# Fitting a nanobody to a Sel1 repeat protein

A glutamate on one helix of the target, a bacterial Sel1 repeat family protein, stood out at this site: both CDR1 and CDR2 of the starting nanobody converged on it.

Target sequence: MKKWIVFITTILSLCSTVARADVLEDAVEAYQKGNYAQALELLPLIAEEGNAIAQGLLGQMYLRGEGVSQNYQQALKWCRLAGKQGNVNAQANLGLMYGQGKGVTQDYRQAVRWYRLAAK

Starting nanobody: QVQLQESGGGLVQAGGSLRLSCAASGTTEGMRIFGWYRQAPGKERELVAGITSYGYTIYADSVKGRFTISRDNAKNTVYLQMNSLKPEDTAVYYCAVHQLTLSGPRELLRYWGQGTQVTVSS

Structure prediction before any mutation:
Amino acid sequence: MKKWIVFITTILSLCSTVARADVLEDAVEAYQKGNYAQALELLPLIAEEGNAIAQGLLGQMYLRGEGVSQNYQQALKWCRLAGKQGNVNAQANLGLMYGQGKGVTQDYRQAVRWYRLAAK
Amino acid sequence: QVQLQESGGGLVQAGGSLRLSCAASGTTEGMRIFGWYRQAPGKERELVAGITSYGYTIYADSVKGRFTISRDNAKNTVYLQMNSLKPEDTAVYYCAVHQLTLSGPRELLRYWGQGTQVTVSS
Repeated sequence: MKKWIVFITTILSLCSTVARADVLEDAVEAYQKGNYAQALELLPLIAEEGNAIAQGLLGQMYLRGEGVSQNYQQALKWCRLAGKQGNVNAQANLGLMYGQGKGVTQDYRQAVRWYRLAAK
Repeated sequence: QVQLQESGGGLVQAGGSLRLSCAASGTTEGMRIFGWYRQAPGKERELVAGITSYGYTIYADSVKGRFTISRDNAKNTVYLQMNSLKPEDTAVYYCAVHQLTLSGPRELLRYWGQGTQVTVSS
């Protein structure tokens, strides 16, 4: 591959990363301010793309009923996706869900496994 | 409960234009957030453009200035105008909608279209 082709590819990848970070920052800010409807305008698009922070927030919103009605199956779905990517809050929420049987049959062994991942 | 029908894909030469359409049918309650996603062979699906219920638009950096997303709420249809097409735009393009229901339990429901092929030849 020619030197210039590699350079152009690297620049394009960097710009895409920055743009997605800006959108994610807007969604996180809306969530932190309690503007859950505004967060829900942005989070689904970013979470579908695979972003672990967006997935973890969406899972937490379902777990707590923030902006959406509480739904443990949706919380599990999003928390598992985020937790598999190392999102600490999602891993802690999975530990809580398995330990308390929220959306899953109570399973202390699974709860410990997720809590240990979150503590790393 | 929501069905999405994409159209407008096809074969086009580099530098050309295509307009994709996605008509949503079924229940129309709640807020709707539309997205166009694409998946090239051997790559992961990526968001190309999104438009929120109040008209806020989001674009991938790789398509900014070339693609325009719009919606016609009366027709429940979203459009993707694709100009200055490049071979790297070749992919299956998928329409998606996320619908936040407002009657009864608040649920965020997601629906996908079947996809439409866009091929850009050099």

That glutamate was Glu41, flanked on the target by hydrophobic Leu42, Pro44 and Leu45, with acidic Glu48 beyond. Numbering runs sequentially along each chain, without an antibody scheme, and every substitution was in the binder. All structures and outcomes were computed, and none was checked by experiment.

## Arg106Phe and Leu108Trp

In CDR3, Arg106 lay against target Val68 and made backbone hydrogen bonds with Ser69, while Leu108 touched target Pro44. Computed binding for this mutant was far weaker than for the starting design, which remained the template. No reliable pose emerged, so contacts could not explain the loss.

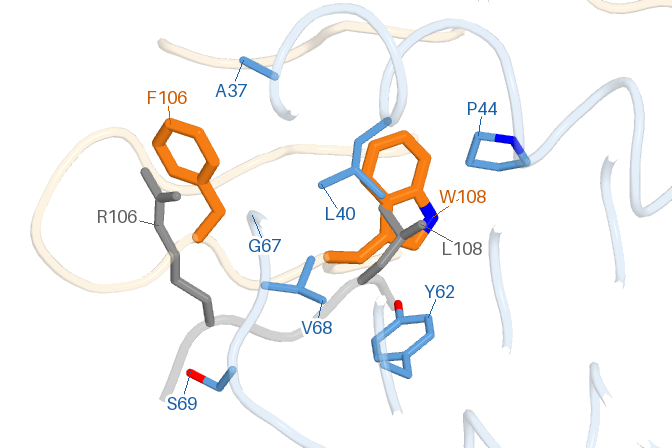
Arg106Phe and Leu108Trp near target Pro44, Val68 and Ser69, with old side chains gray, new ones orange and target residues blue. These views use one predicted model apiece and draw its polar contacts as dashes; a bond that most other predictions lack is treated as absent in the text.

## Arg32Leu and Arg110Lys

Arg32 in CDR1 had no lasting target contact, and Arg110 in CDR3 formed a salt bridge with target Glu48. If both substitutions were made, binding would probably be greatly improved, and this mutant became the template.

Lys110 kept the bridge and Leu32 still had no steady partner, but binder Met31 and Leu100 now reached target Glu41 and Leu40, respectively. The loops may have settled differently, though neither substitution could be credited alone.

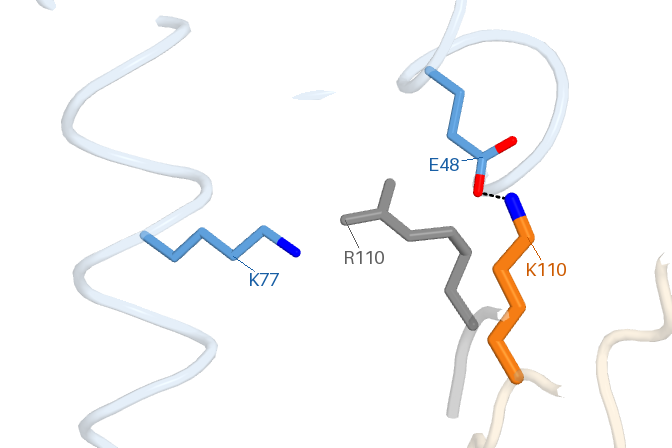
Arg110Lys with target Glu48 and Lys77.

## Tyr56Arg

Tyr56 in CDR2 rested on target Val23 and Leu42 and hydrogen-bonded to Asp26. Carrying arginine there, the nanobody was predicted to bind more strongly than the template, and the substitution was kept.

Arg56 traded those contacts for salt bridges with target Asp22 and Asp26. A long, positive side chain seemingly suited this acidic patch better than a neutral ring.

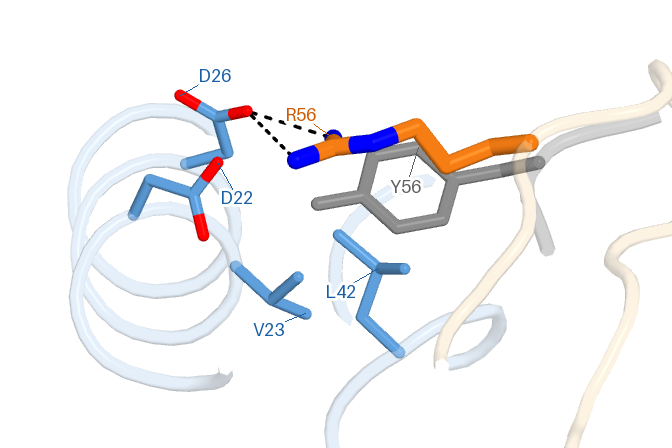
Tyr56Arg among target Asp22, Val23, Asp26 and Leu42.

## Ile33Met and Arg56Tyr

Ile33 in CDR1 touched target Glu41 and Leu45, while Arg56 paired with the aspartates. This mutant's modelled binding was weaker than the template's, so it was dropped.

Met33 kept Leu45 and made a backbone hydrogen bond to Glu41. Tyr56 regained its packing and hydrogen bond but gave up the salt bridges, a likely cost given the previous mutant.

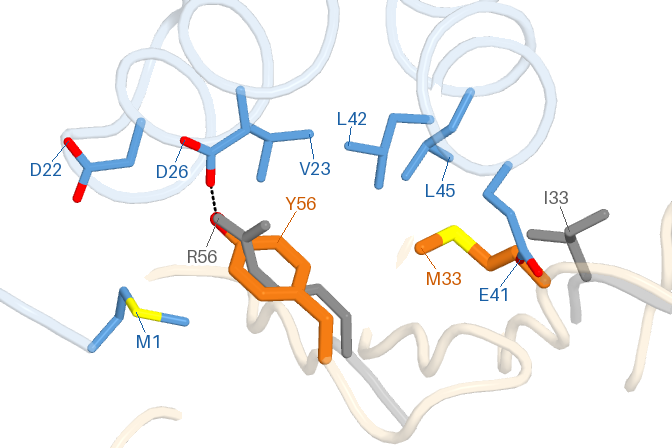
Arg56Tyr and Ile33Met with target Asp22, Asp26, Glu41 and Leu45.

## Thr52Ile, Ser53Arg and Arg106Ile

In CDR2, Thr52 leaned on target Glu41 and Ser53 hydrogen-bonded to it, while CDR3's Arg106 held target Val68 and Ser69. The model suggested much lower affinity, and the template stayed.

Ile52 and Ile106 preserved their predecessors' contacts, whereas Arg53 exchanged the hydrogen bonds for a salt bridge to Glu41. Serine's close-range bonding may have mattered more than charge pairing, but that substitution was never isolated.

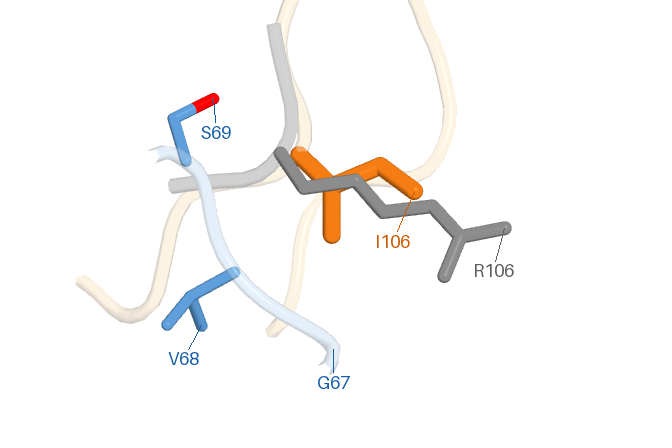
Arg106Ile beside target Gly67, Val68 and Ser69.

## Ile33Ser, Ile58Leu and His98Tyr

Ile33 contacted target Glu41 and Leu45, and CDR2's Ile58 covered target Val23 and Leu45. CDR3's His98 touched target Pro44 and hydrogen-bonded to Glu48. The computation gave tighter binding, making this the new template.

Ser33 hydrogen-bonded to Glu41's backbone, and Leu58 kept the same partners. Tyr98 spread across Pro44, Leu45 and Glu48 while retaining the hydrogen bond. Binder Leu32 also gained target Leu40 and Glu41 as binder Met31 let go. Better polar pairing and broader packing could both have helped.

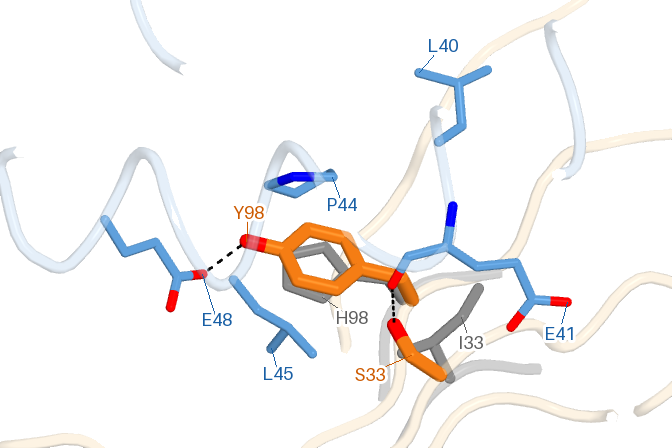
His98Tyr and Ile33Ser with target Glu41, Pro44, Leu45 and Glu48.

## Gly30Ile, Thr52Ser and Tyr98Asn

Gly30 in CDR1 had no stable partner, Thr52 touched target Glu41 and Leu42, and Tyr98 spanned target Pro44, Leu45 and Glu48. With these substitutions, the nanobody was predicted to be a weaker binder, and it was set aside.

Ile30 found no partner and Ser52 kept its contacts, but Asn98 only grazed Pro44 and Leu45. Lost coverage of that hydrophobic surface was a plausible cause.

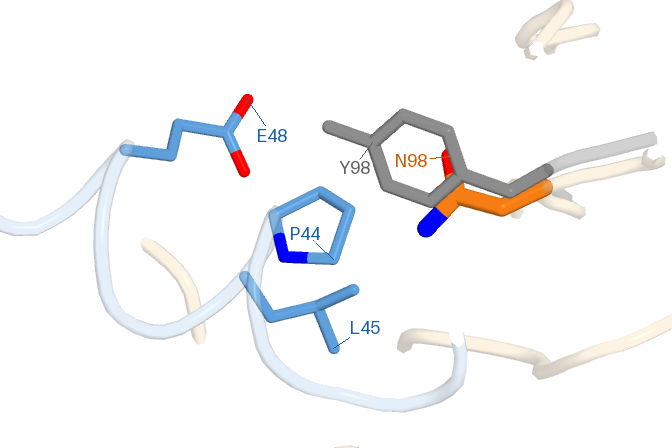
Tyr98Asn with target Pro44, Leu45 and Glu48.

## Tyr54Arg

Tyr54 in CDR2 lay against target Gln38 and Glu41. Predicted binding for the arginine mutant fell below the template's, so tyrosine stayed.

Arg54 hardly reached either residue, and binder Leu32 and Ser33 lost contacts too. The position apparently needed a ring's packing more than a positive charge, despite the nearby glutamate.

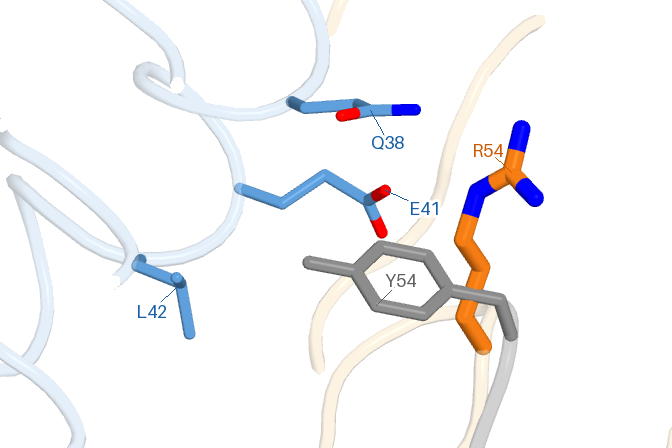
Tyr54Arg near target Gln38, Glu41 and Leu42.

## Thr52Leu and Leu58Ala

Thr52 sat against target Glu41 and Leu42, and Leu58 against target Val23 and Leu45. Making both substitutions would be expected to compromise binding severely, and neither was kept. The complex could not be placed reliably, leaving crowding at 52 and lost packing at 58 as guesses.

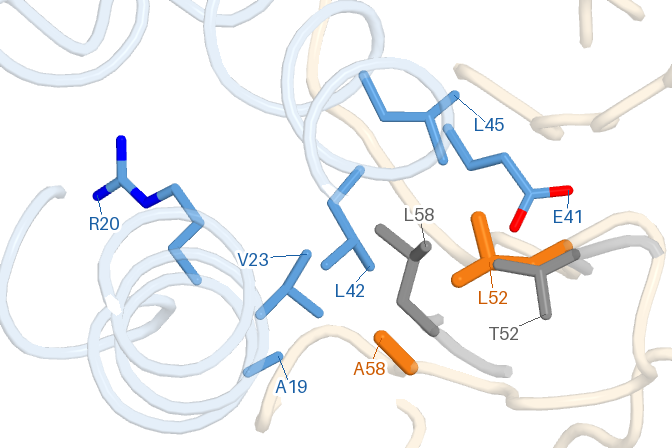
Thr52Leu and Leu58Ala with target Val23, Glu41, Leu42 and Leu45.

## Leu32Ala, Leu58Trp and Arg106Gly

Leu32 touched target Leu40 and Glu41, Leu58 covered target Val23 and Leu45, and Arg106 ran along the target's Gly67–Ser69 loop. The model put affinity far lower, leaving the template unchanged.

Ala32 lost Leu40, and Gly106 kept the backbone hydrogen bonds but no packing. Trp58 added target Leu42, yet its bulk, the trimmed side chains or glycine's flexibility may have outweighed that.

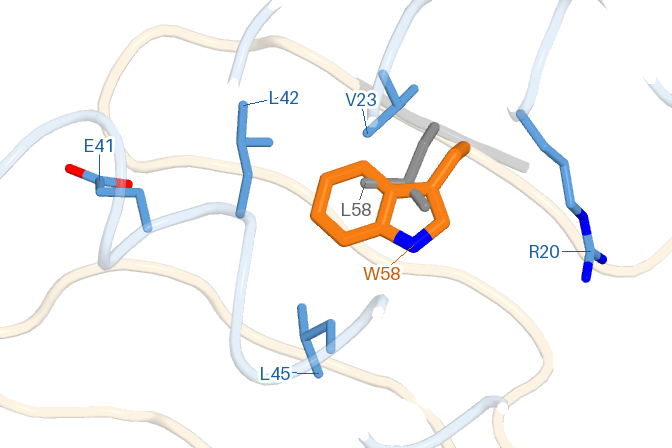
Leu58Trp among target Arg20, Val23, Leu42 and Leu45.

## Tyr98Lys

Tyr98 covered target Pro44 and Leu45 and hydrogen-bonded to Glu48. Far weaker binding was computed for lysine, which was discarded. There was no dependable pose to inspect, but a charge over that hydrophobic patch was plausibly costly.

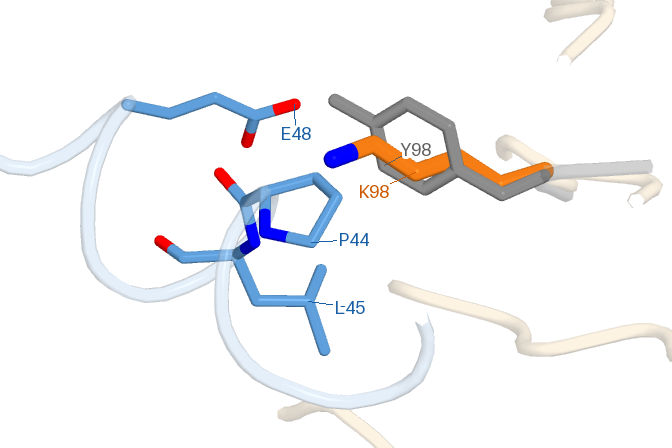
Tyr98Lys, overlaid on the template's pose, with target Pro44, Leu45 and Glu48.

## Leu100Met, Leu108Asp and Lys110Asn

In CDR3, Leu100 touched target Leu40, Leu108 touched target Pro44, and Lys110 bridged to target Glu48. If all were replaced, predicted binding would suffer greatly, so the template stood.

No trustworthy pose resulted. Removing a positive charge and adding a negative one near an acidic surface could have been responsible.

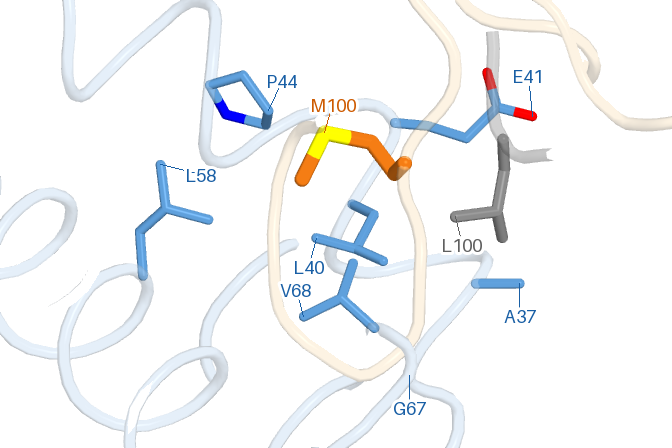
Leu100Met, overlaid on the template's pose, near target Ala37, Leu40 and Val68.

## Tyr54Trp, Tyr98Leu and Leu100Ile

Tyr54 contacted target Gln38 and Glu41, Tyr98 spanned target Pro44, Leu45 and Glu48, and Leu100 met target Leu40. Carrying these substitutions, the nanobody was predicted to bind about as well as the template, which was retained.

Trp54 kept its partners, Leu98 touched only Pro44, and Ile100 merely brushed target Gly67 and Val68. The thinner contacts did not explain the tie, although leucine at 98 at least preserved hydrophobic character.

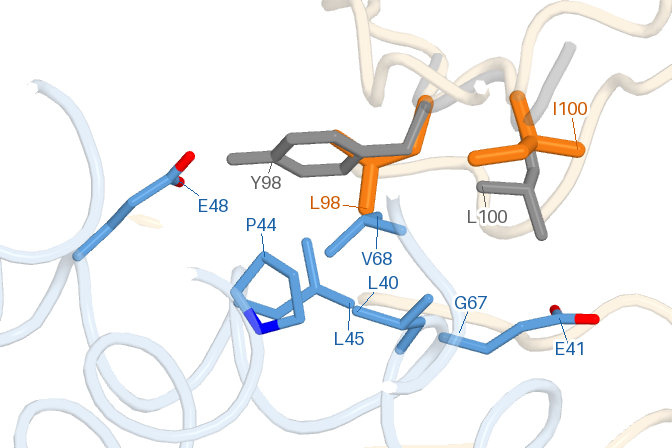
Tyr98Leu and Leu100Ile with target Leu40, Pro44, Gly67 and Val68.

## Ser33Tyr

Ser33 nestled against target Glu41 and hydrogen-bonded to its backbone. The tyrosine mutant's modelled binding was far weaker, so serine stayed.

Tyr33 reached target Leu45 but held Glu41 only through its own backbone. Framework Tyr37 lost target Glu48, and framework Leu47 lost its packing on target Glu49. The large ring probably nudged the nanobody out of position.

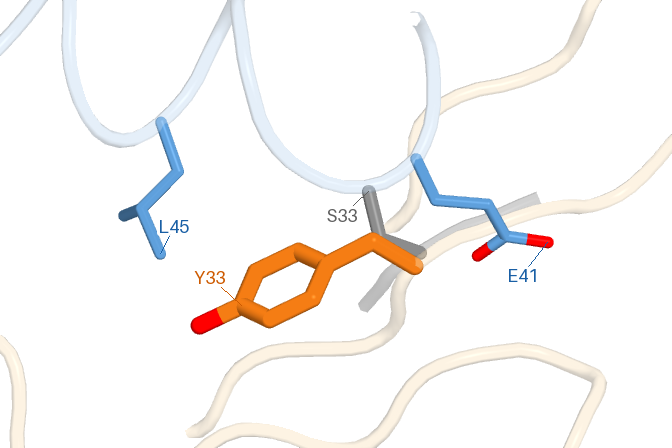
Ser33Tyr with target Glu41 and Leu45.

## Tyr54Phe and Arg56His

Tyr54 rested on target Gln38 and Glu41, and Arg56 bridged to target Asp26. The model suggested lower affinity, and the pair was not kept.

Phe54 preserved the packing, while His56 touched target Val23, Asp26 and Leu42 without a salt bridge. Histidine is mostly neutral, so lost charge seemed the likelier cause.

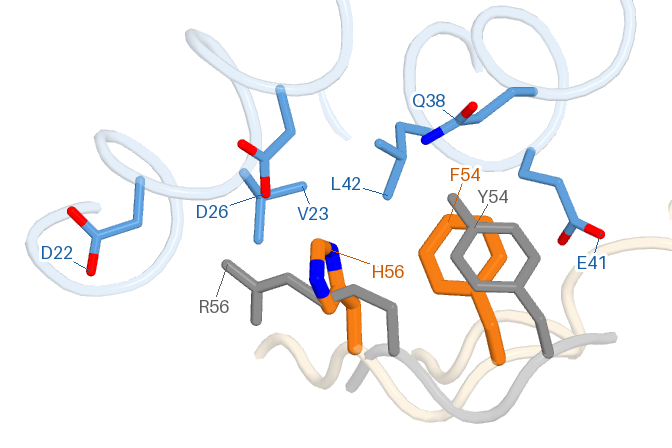
Arg56His and Tyr54Phe with target Asp26, Gln38, Glu41 and Leu42.

## What the predictions favored

The best design carried Arg32Leu, Ile33Ser, Tyr56Arg, Ile58Leu, His98Tyr and Arg110Lys. Its interface was confidently modelled, and its predicted binding far exceeded the starting design's.

Final nanobody: QVQLQESGGGLVQAGGSLRLSCAASGTTEGMLSFGWYRQAPGKERELVAGITSYGRTLYADSVKGRFTISRDNAKNTVYLQMNSLKPEDTAVYYCAVYQLTLSGPRELLKYWGQGTQVTVSS

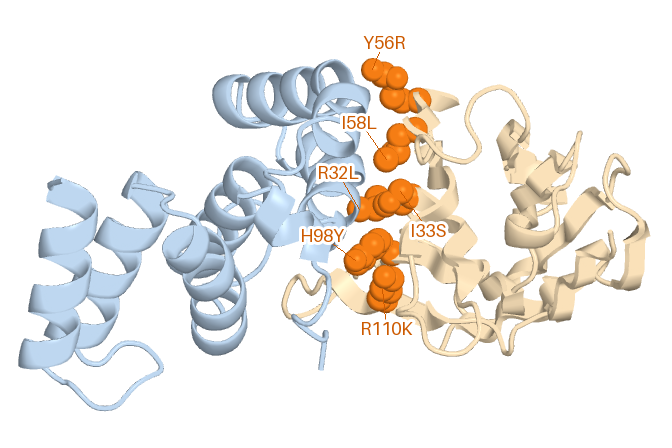
The final complex, with the target pale blue, the binder pale orange and side chains that differ from the start as orange spheres.

The predictions favored surrounding target Glu41 with small hydrogen-bonding residues at binder positions 33 and 53, plus an aromatic ring at 54. Positive charge fitted at binder 56 and 110, facing target Asp26 and Glu48. The target's hydrophobic Val23, Leu40, Pro44 and Leu45 were covered by binder leucines at 32, 58, 100 and 108 and by tyrosine at 98, where leucine was tolerated in one combination. Binder Arg106 held the target's Ser69 loop through backbone bonds and packing.

The clearest things to avoid, each tested alone, were a bulky ring at binder position 33, arginine at 54 and lysine at 98. Although this site was acidic, the predictions rewarded positive charge only in particular places.